Client: Which surface does my nanobody cover on its target, a thioredoxin from Raineyella?

Target sequence: MENPTLDAVTDTTFAERVLAAEVPVLVDYWATWCSPCRQLDPILEELAVRYRDRVRFLRLDTDANAVTPDAQRVRGVPTVQIFVAGQEVRRFQGAKTKRELQDAVESVLA

Starting nanobody: QVQLQESGGGLVQPGGSLRLSCAASGDISGITSMGWYRQAPGHQRELVAVKSKTGLIYYTESVKGRFTISRDNARKMVYLQMNSLKPEDTAVYYCNALLIRILPGLYDETDYWGQGTQVTVSS

This is the structural model for those sequences.
């Protein structure tokens, strides 16, 4: 039985998997020490299943990948970005409700 | 490098229409998306519409249903058809092209901008 989890993205895969993606992409910036990040995990995992094939959900470990957070001006975790066609169209810092996140995802789905 | 040339701005009455054009030249093979931003006095430049080379499209909420972005790949053009214009649409509109170069262990992201074209919607 496959366990739905968010795929990882790294400094070396960010451009291909996020910036050059052919679907909208949600990126979750997290760290193991980040207690509020754990509140987002089940929400993002549920949304990833719901929007499978329409939106790519990725997460980036900010302790293991320093280049992308700096380049994207990510100043804290959790941070969520949504990209369309390489452009950041939404950014959230801190814990957000499922409704807020789902509304943001729906806004990028034409 | 990439050069962008905009045209089509002007003065129009509320409810009117304008079509903005942007011609791209130079080393355009690496462009992943083209689009339009706008900037009104006292405001930050905001994304209006973008279209990827594979056809993915985004519109900011305030223009959905009124504006249409399109591309003519043969002529290396991108267009913004703006219908049902409102005074709130008054701004300088900038063509944008995004180039992403993937390098070992990193990436290089470059935005190219046109000079801007004024759109004025007067009551």
């Amino acid at each position: 039985m496959e366990n739905p989890t968010l795929d990882a993205v790294t400094d070396t895969t960010f451009a291909e998997r996020v910036l050059a993606a052919e679907v909208p992409v949600l990126v979750d910036y997290w760290a193991t020490w980040c207690s509020p990040c754990r509140q987002l995990d089940p929400i993002l995992e549920e949304l990833a299943v719901r929007y499978r094939d329409r939106v790519r959900f990725l997460r980036l470990d900010t302790d293991a990948n320093a280049v992308t957070p700096d380049a994207q001006r990510v100043r804290g975790v959790p941070t969520v970005q949504i990209f369309v066609a390489g452009q950041e169209v939404r950014r959230f810092q801190g814990a957000k409700t499922k409704r807020e996140l789902q509304d943001a995802v729906e806004s990028v789905l034409a | 490098q990439v050069q962008l040339q905009e045209s089509g701005g002007g003065l129009v009455q509320p409810g009117g229409s304008l079509r903005l054009s942007c011609a791209a030249s130079g080393d355009i093979s690496g462009i992943t998306s083209m689009g339009w931003y706008r900037q009104a006095p006292g405001h930050q430049r905001e994304l209006v519409a973008v279209k990827s080379k594979t056809g993915l499209i985004y519109y900011t909420e305030s223009v959905k249903g009124r504006f249409t972005i399109s591309r003519d790949n043969a002529r290396k053009m991108v267009y913004l058809q703006m219908n049902s214009l409102k005074p709130e649409d008054t701004a300088v509109y900038y063509c944008n092209a995004l180039l992403i170069r993937i390098l070992p262990g990193l990436y290089d992201e470059t935005d190219y901008w046109g000079q801007g074209t004024q759109v004025t919607v007067s009551s």

Consultant: It covers a turn between two strands, plus neighbouring helix and loop residues. Numbering is sequential along each chain, not by an antibody scheme. The structures and outcomes are all predictions, with no measured affinities behind them.

Client: What is the net effect on binding of D111N, in the binder's CDR3?

Consultant: A predicted net gain. Aspartate only grazes target Q87, whereas asparagine hydrogen-bonds to it, probably helped by an amide that can both donate and accept. This mutant becomes the working design.

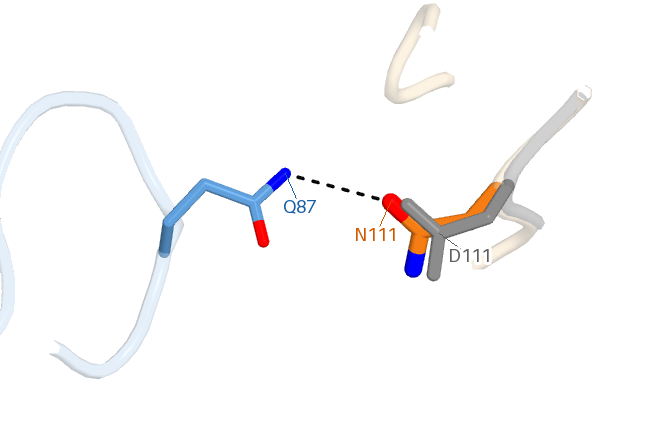
D111N beside target Q87, with the old side chain gray, the new one orange and the target blue. Here and below, any dashes link polar atoms that lie close in one sampled model; only those that persist from model to model count as bonds in the text.

Client: Would E109R, also in CDR3, improve on that?

Consultant: No, a predicted setback. Glutamate rests against target L19, while arginine merely brushes L19, Q72 and G86. Lost packing may be the cost, though the charge reverses too. E109 stays.

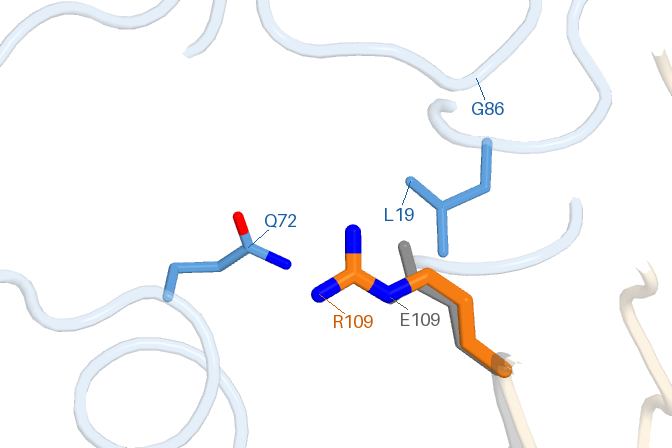
E109R with target L19, Q72 and G86.

Client: Is binding preserved, improved or reduced by L56R in CDR2?

Consultant: Reduced, in the model. Leucine lies against target V23, P24 and V84; arginine keeps only P24. Binder T54 gains a hydrogen bond to target E22, but a long, charged side chain seems poorly suited to this largely nonpolar patch.

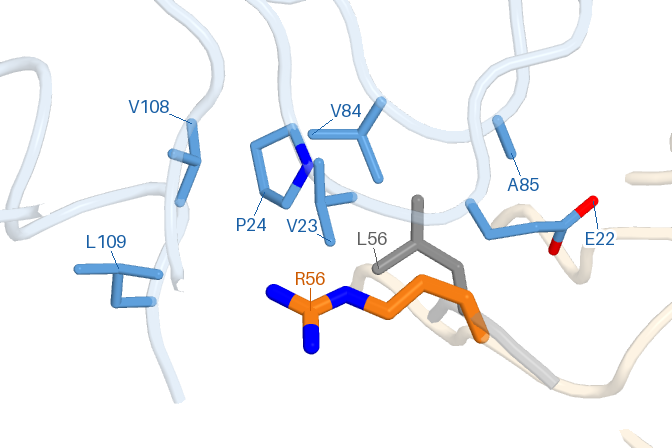
L56R among target E22, V23, P24 and V84.

Client: Does L56M favour binding or disfavour it?

Consultant: It is predicted to disfavour it. Methionine keeps leucine's partners and adds target E22 and A85, so the contacts don't explain the loss. Leucine remains.

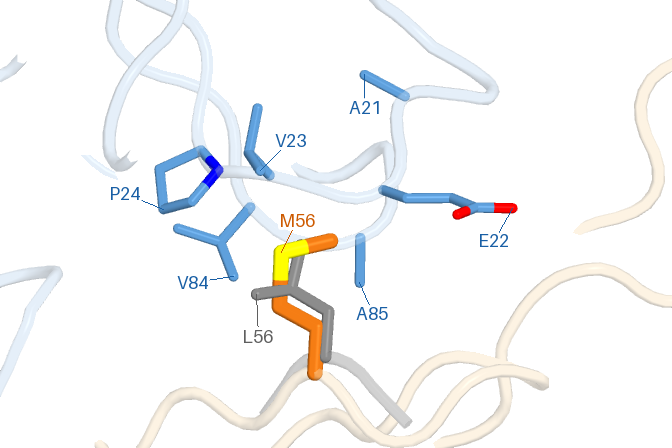
L56M with target E22, V23, P24, V84 and A85.

Client: Should I expect S33L, in CDR1, to boost binding?

Consultant: No, expect a steep decline. Serine sits against target A85 and hydrogen-bonds to its backbone. With leucine, the binder has no reliable placement. It cannot make that bond and probably crowds the turn.

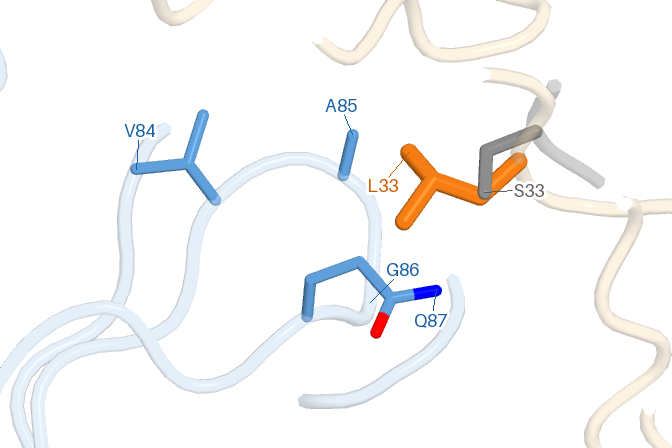
S33L laid onto the earlier design's pose, near target V84, A85, G86 and Q87.

Client: And the net effect of S33D?

Consultant: A large predicted loss, again with no dependable pose. Aspartate is polar, but it cannot donate a hydrogen bond as serine's hydroxyl can, and burying its charge against target A85 is likely costly. S33 stays.

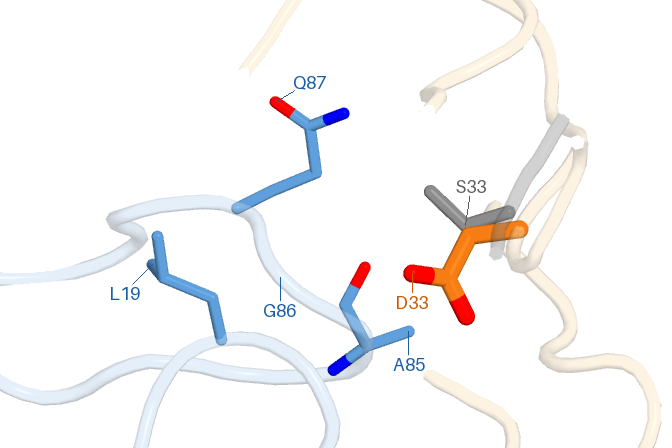
S33D near target A85, G86 and Q87.

Client: Would Y58P, in CDR2, be an improvement?

Consultant: No, a major predicted setback. In the working design, tyrosine covers target V84, V89 and V108 and hydrogen-bonds to R90. The mutant's position on the target is uncertain. Proline removes the aromatic ring and hydroxyl, and may also distort the binder's strand.

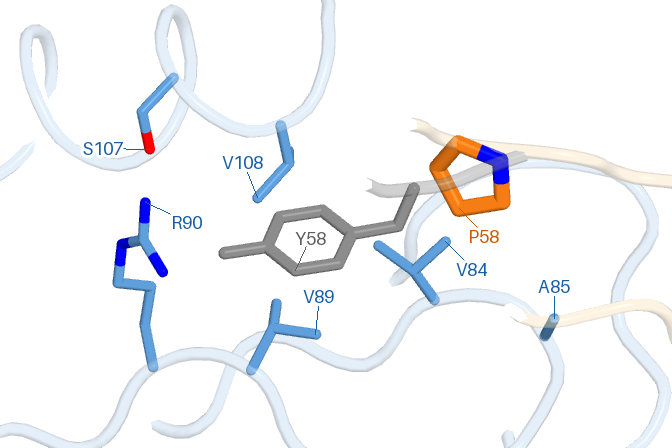
Y58P with target V84, V89, R90 and V108.

Client: Does binding hold up, rise or fall with S52T in CDR2?

Consultant: It is predicted to fall. Both side chains touch target A85, but binder L56 trades target P24 for E22, and binder L106 picks up target V67. The extra methyl may nudge the binder out of its fit, so I keep serine.

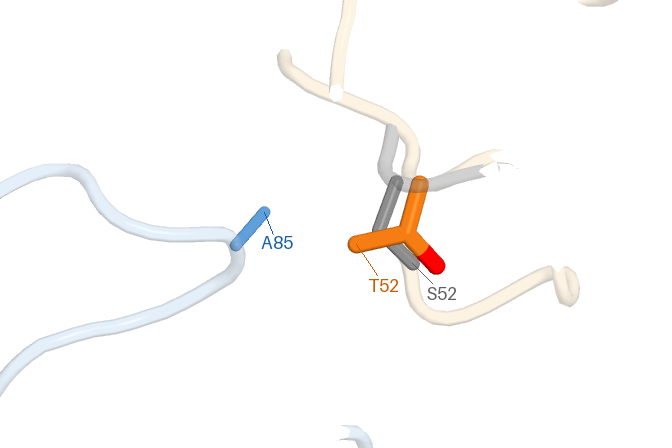
S52T beside target A85.

Client: Does V50F, at the start of CDR2, help or hinder?

Consultant: It hinders, by prediction. Valine meets target A85 and Q87; phenylalanine reaches V84, Q87 and V89. Binder L56 and I100 gain contacts, but S33 and S52 lose hold of target A85, including S33's hydrogen bond. The ring probably props the binder off the turn.

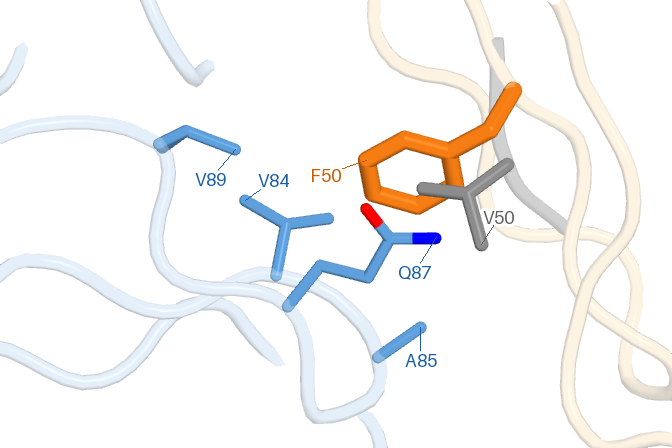
V50F with target V84, A85, Q87 and V89.

Client: Should I expect a boost from S33G?

Consultant: No, expect a decline. Glycine makes no lasting target contact, giving up serine's packing and hydrogen bond at target A85. The penalty is milder than for leucine or aspartate, suggesting that a gap is easier to tolerate than a misfit.

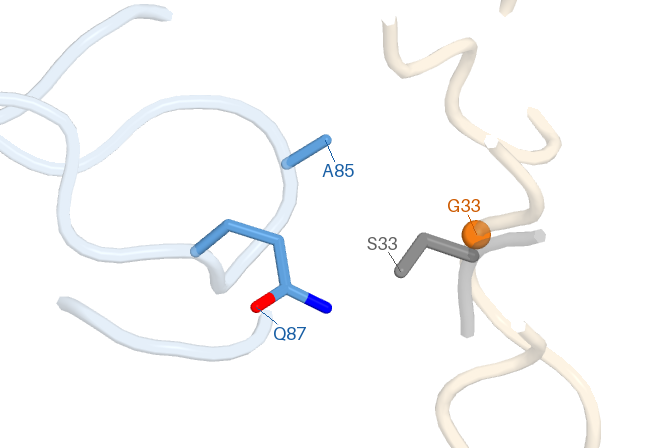
S33G near target A85 and Q87.

Client: What is the net effect of L56Q?

Consultant: A predicted net gain. Glutamine keeps target V23 and V84, lets go of P24, adds E22 and A85, and hydrogen-bonds to the backbone of A21. It apparently packs with its stem while its neutral tip satisfies the backbone. The working design now carries D111N and L56Q.

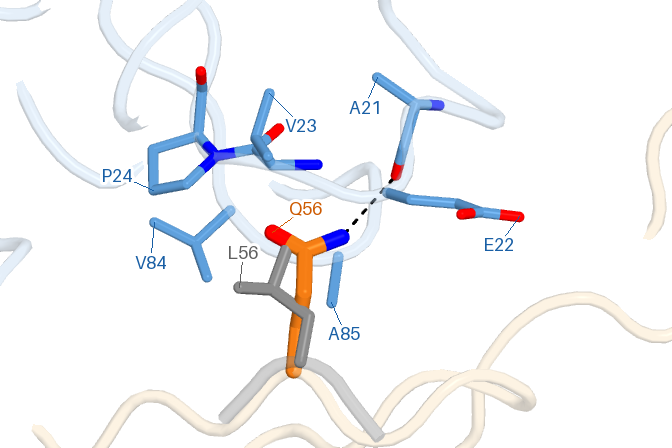
L56Q among target A21, E22, V23, P24, V84 and A85.

Client: Would I57A, next door, improve it?

Consultant: No, the model shows a setback. Either residue only skims target V84, yet with alanine, binder Q56 loses its bond to target A21 and its contacts with E22 and A85. Isoleucine may hold its neighbour in position, and it stays.

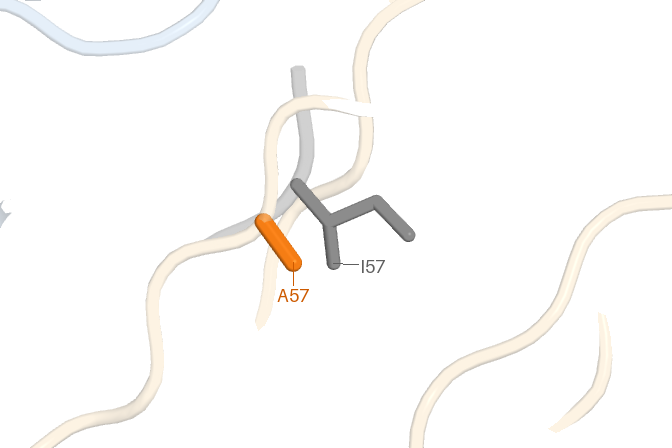
I57A, with no target residue close enough to draw.

Client: Is binding preserved, improved or reduced by Y58E?

Consultant: Sharply reduced, in the prediction. Tyrosine here lies on target V84 and V89 and bonds to R90; with glutamate, no trustworthy pose emerges. A negative charge might seem to suit R90, but this swap and proline both suggest that the ring's cover over the valines is hard to replace.

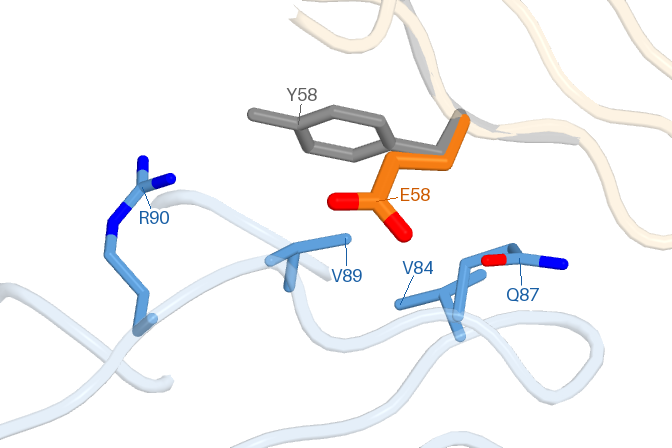
Y58E laid onto the earlier design's pose, near target V84, Q87, V89 and R90.

Client: Does Y107P, in CDR3, favour binding or disfavour it?

Consultant: It is predicted to favour it. Tyrosine touches target D11 and A15 in the working design, proline has no persistent partner, and binder I102 loses target E16. The contacts don't account for the gain; perhaps proline stiffens the loop usefully. Y107P joins the working design.

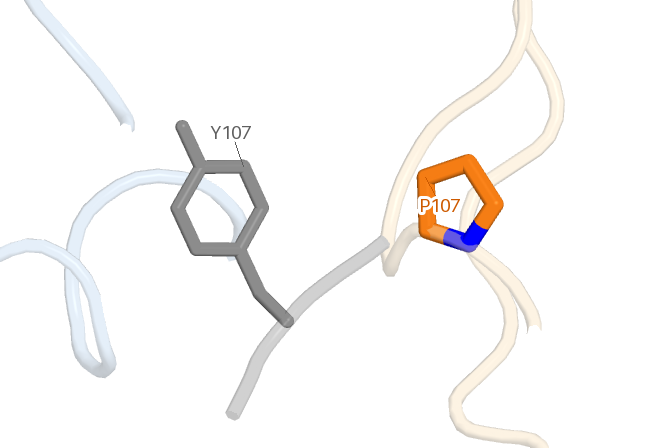
Y107P, with the old binder laid onto the new pose and no target residue close enough to draw.

Client: Should I expect L106V, beside it, to boost binding?

Consultant: No, expect about the same. Neither residue engages the target steadily, which may be why. Binder K64 gains a hydrogen bond to the backbone of target S107, and binder I102 regains target E16, without evident benefit. L106 stays.

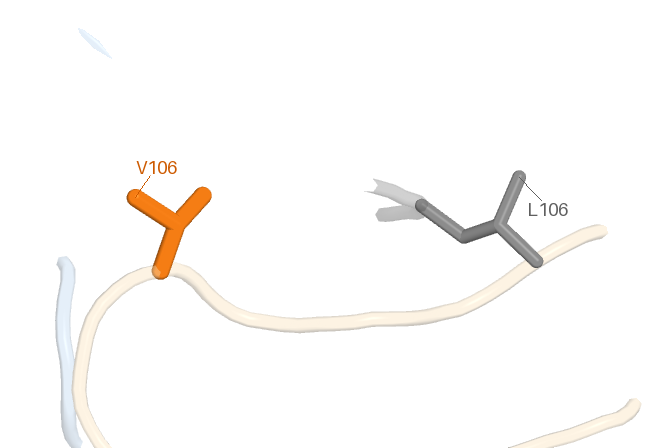
L106V, with the old binder laid onto the new pose and no target residue close enough to draw.

Client: What is the net effect of Q56M?

Consultant: A predicted net loss. Both residues contact target E22, V23, V84 and A85, but in the working design glutamine also hydrogen-bonds to the backbones of A21 and A85. Methionine keeps the packing without those bonds, which points to the amide as glutamine's advantage.

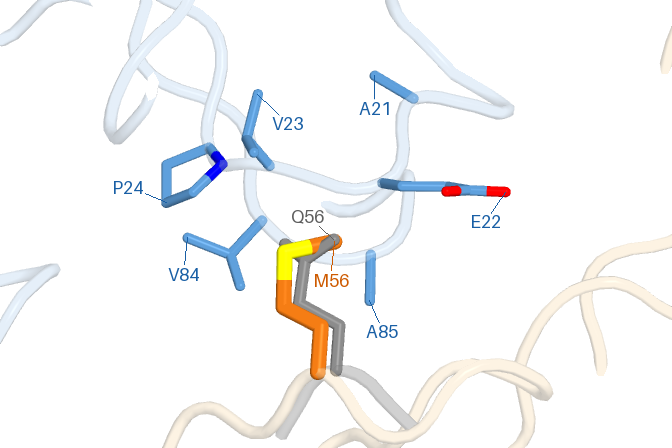
Q56M with target A21, E22, V23, V84 and A85.

Client: Would Q56I be an improvement?

Consultant: No, a severe predicted setback. Isoleucine loses both backbone bonds and touches only target E22. New contacts from binder L47 to target Q87 and binder I102 to target E16 don't compensate. Branching so near the backbone probably fits badly here, so Q56 remains.

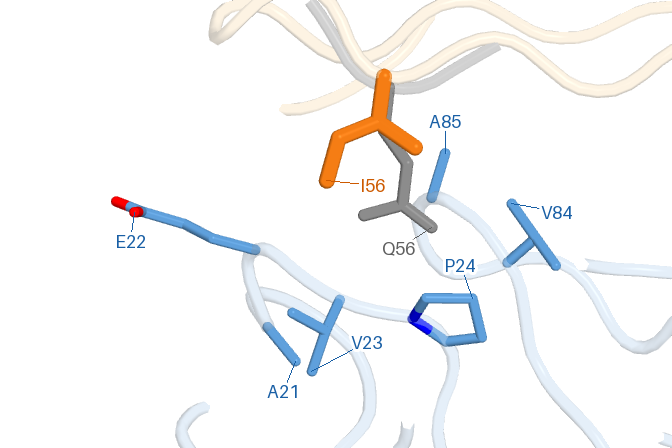
Q56I with target A21, E22, V23, V84 and A85.

Client: Does I100M, in CDR3, preserve, improve or reduce binding?

Consultant: It reduces predicted binding. Isoleucine sits on target L19 and A20, while methionine shifts to A15 and L19. The more compact, less flexible isoleucine may fit this helix better, and I keep it.

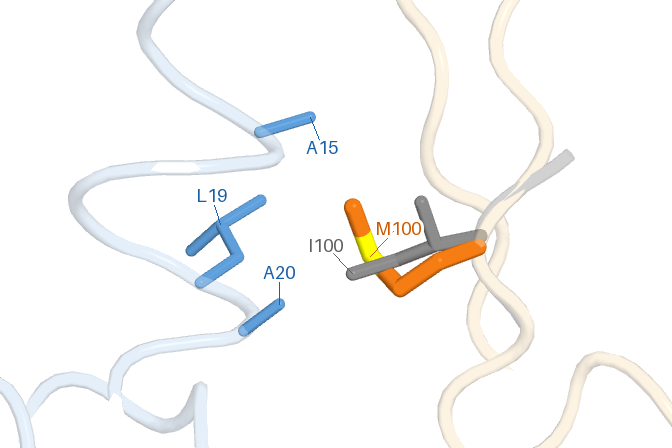
I100M against target A15, L19 and A20.

Client: Which design is best overall?

Consultant: The one carrying D111N, L56Q and Y107P. It is predicted to bind far better than the start, with a confidently modelled interface.

Final nanobody: QVQLQESGGGLVQPGGSLRLSCAASGDISGITSMGWYRQAPGHQRELVAVKSKTGQIYYTESVKGRFTISRDNARKMVYLQMNSLKPEDTAVYYCNALLIRILPGLPDETNYWGQGTQVTVSS

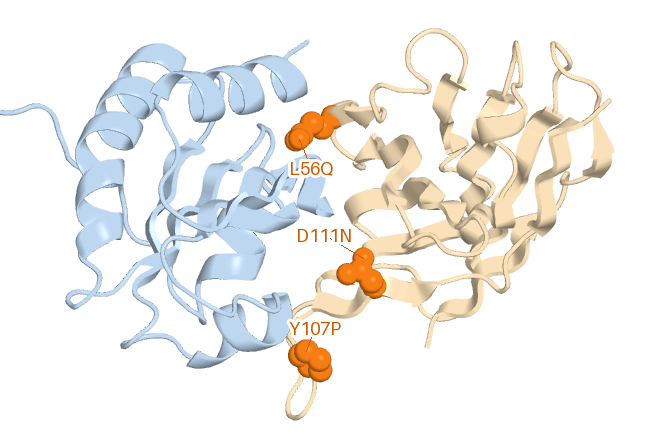
The final complex, with the target pale blue, the binder pale orange and the side chains that differ from the start as orange spheres.

Client: So what does this target want from a binder?

Consultant: The predictions favour a close fit around the target's turn at A85 to Q87. That means a small hydrogen-bond donor at binder position 33, serine, with compact V50 and S52 alongside. Target Q87 takes hydrogen bonds from binder Y37, N96 and N111, with the neutral amide preferred to aspartate at 111.

On either side, they favour glutamine at binder 56, packing while bonding to the target backbone and apparently supported by I57, and tyrosine at 58, covering target V84 and V89 and reaching R90. Binder I100 and E109 suit target L19, and proline is preferred at binder 107 despite making no steady contact.

They argue against extra bulk at binder 33, 50 or 52, charge at 33 or 56, arginine at 109, isoleucine at 56 and losing the ring at 58. Nor do they reward simply touching more of the target, least of all when a hydrogen bond to its backbone is the price.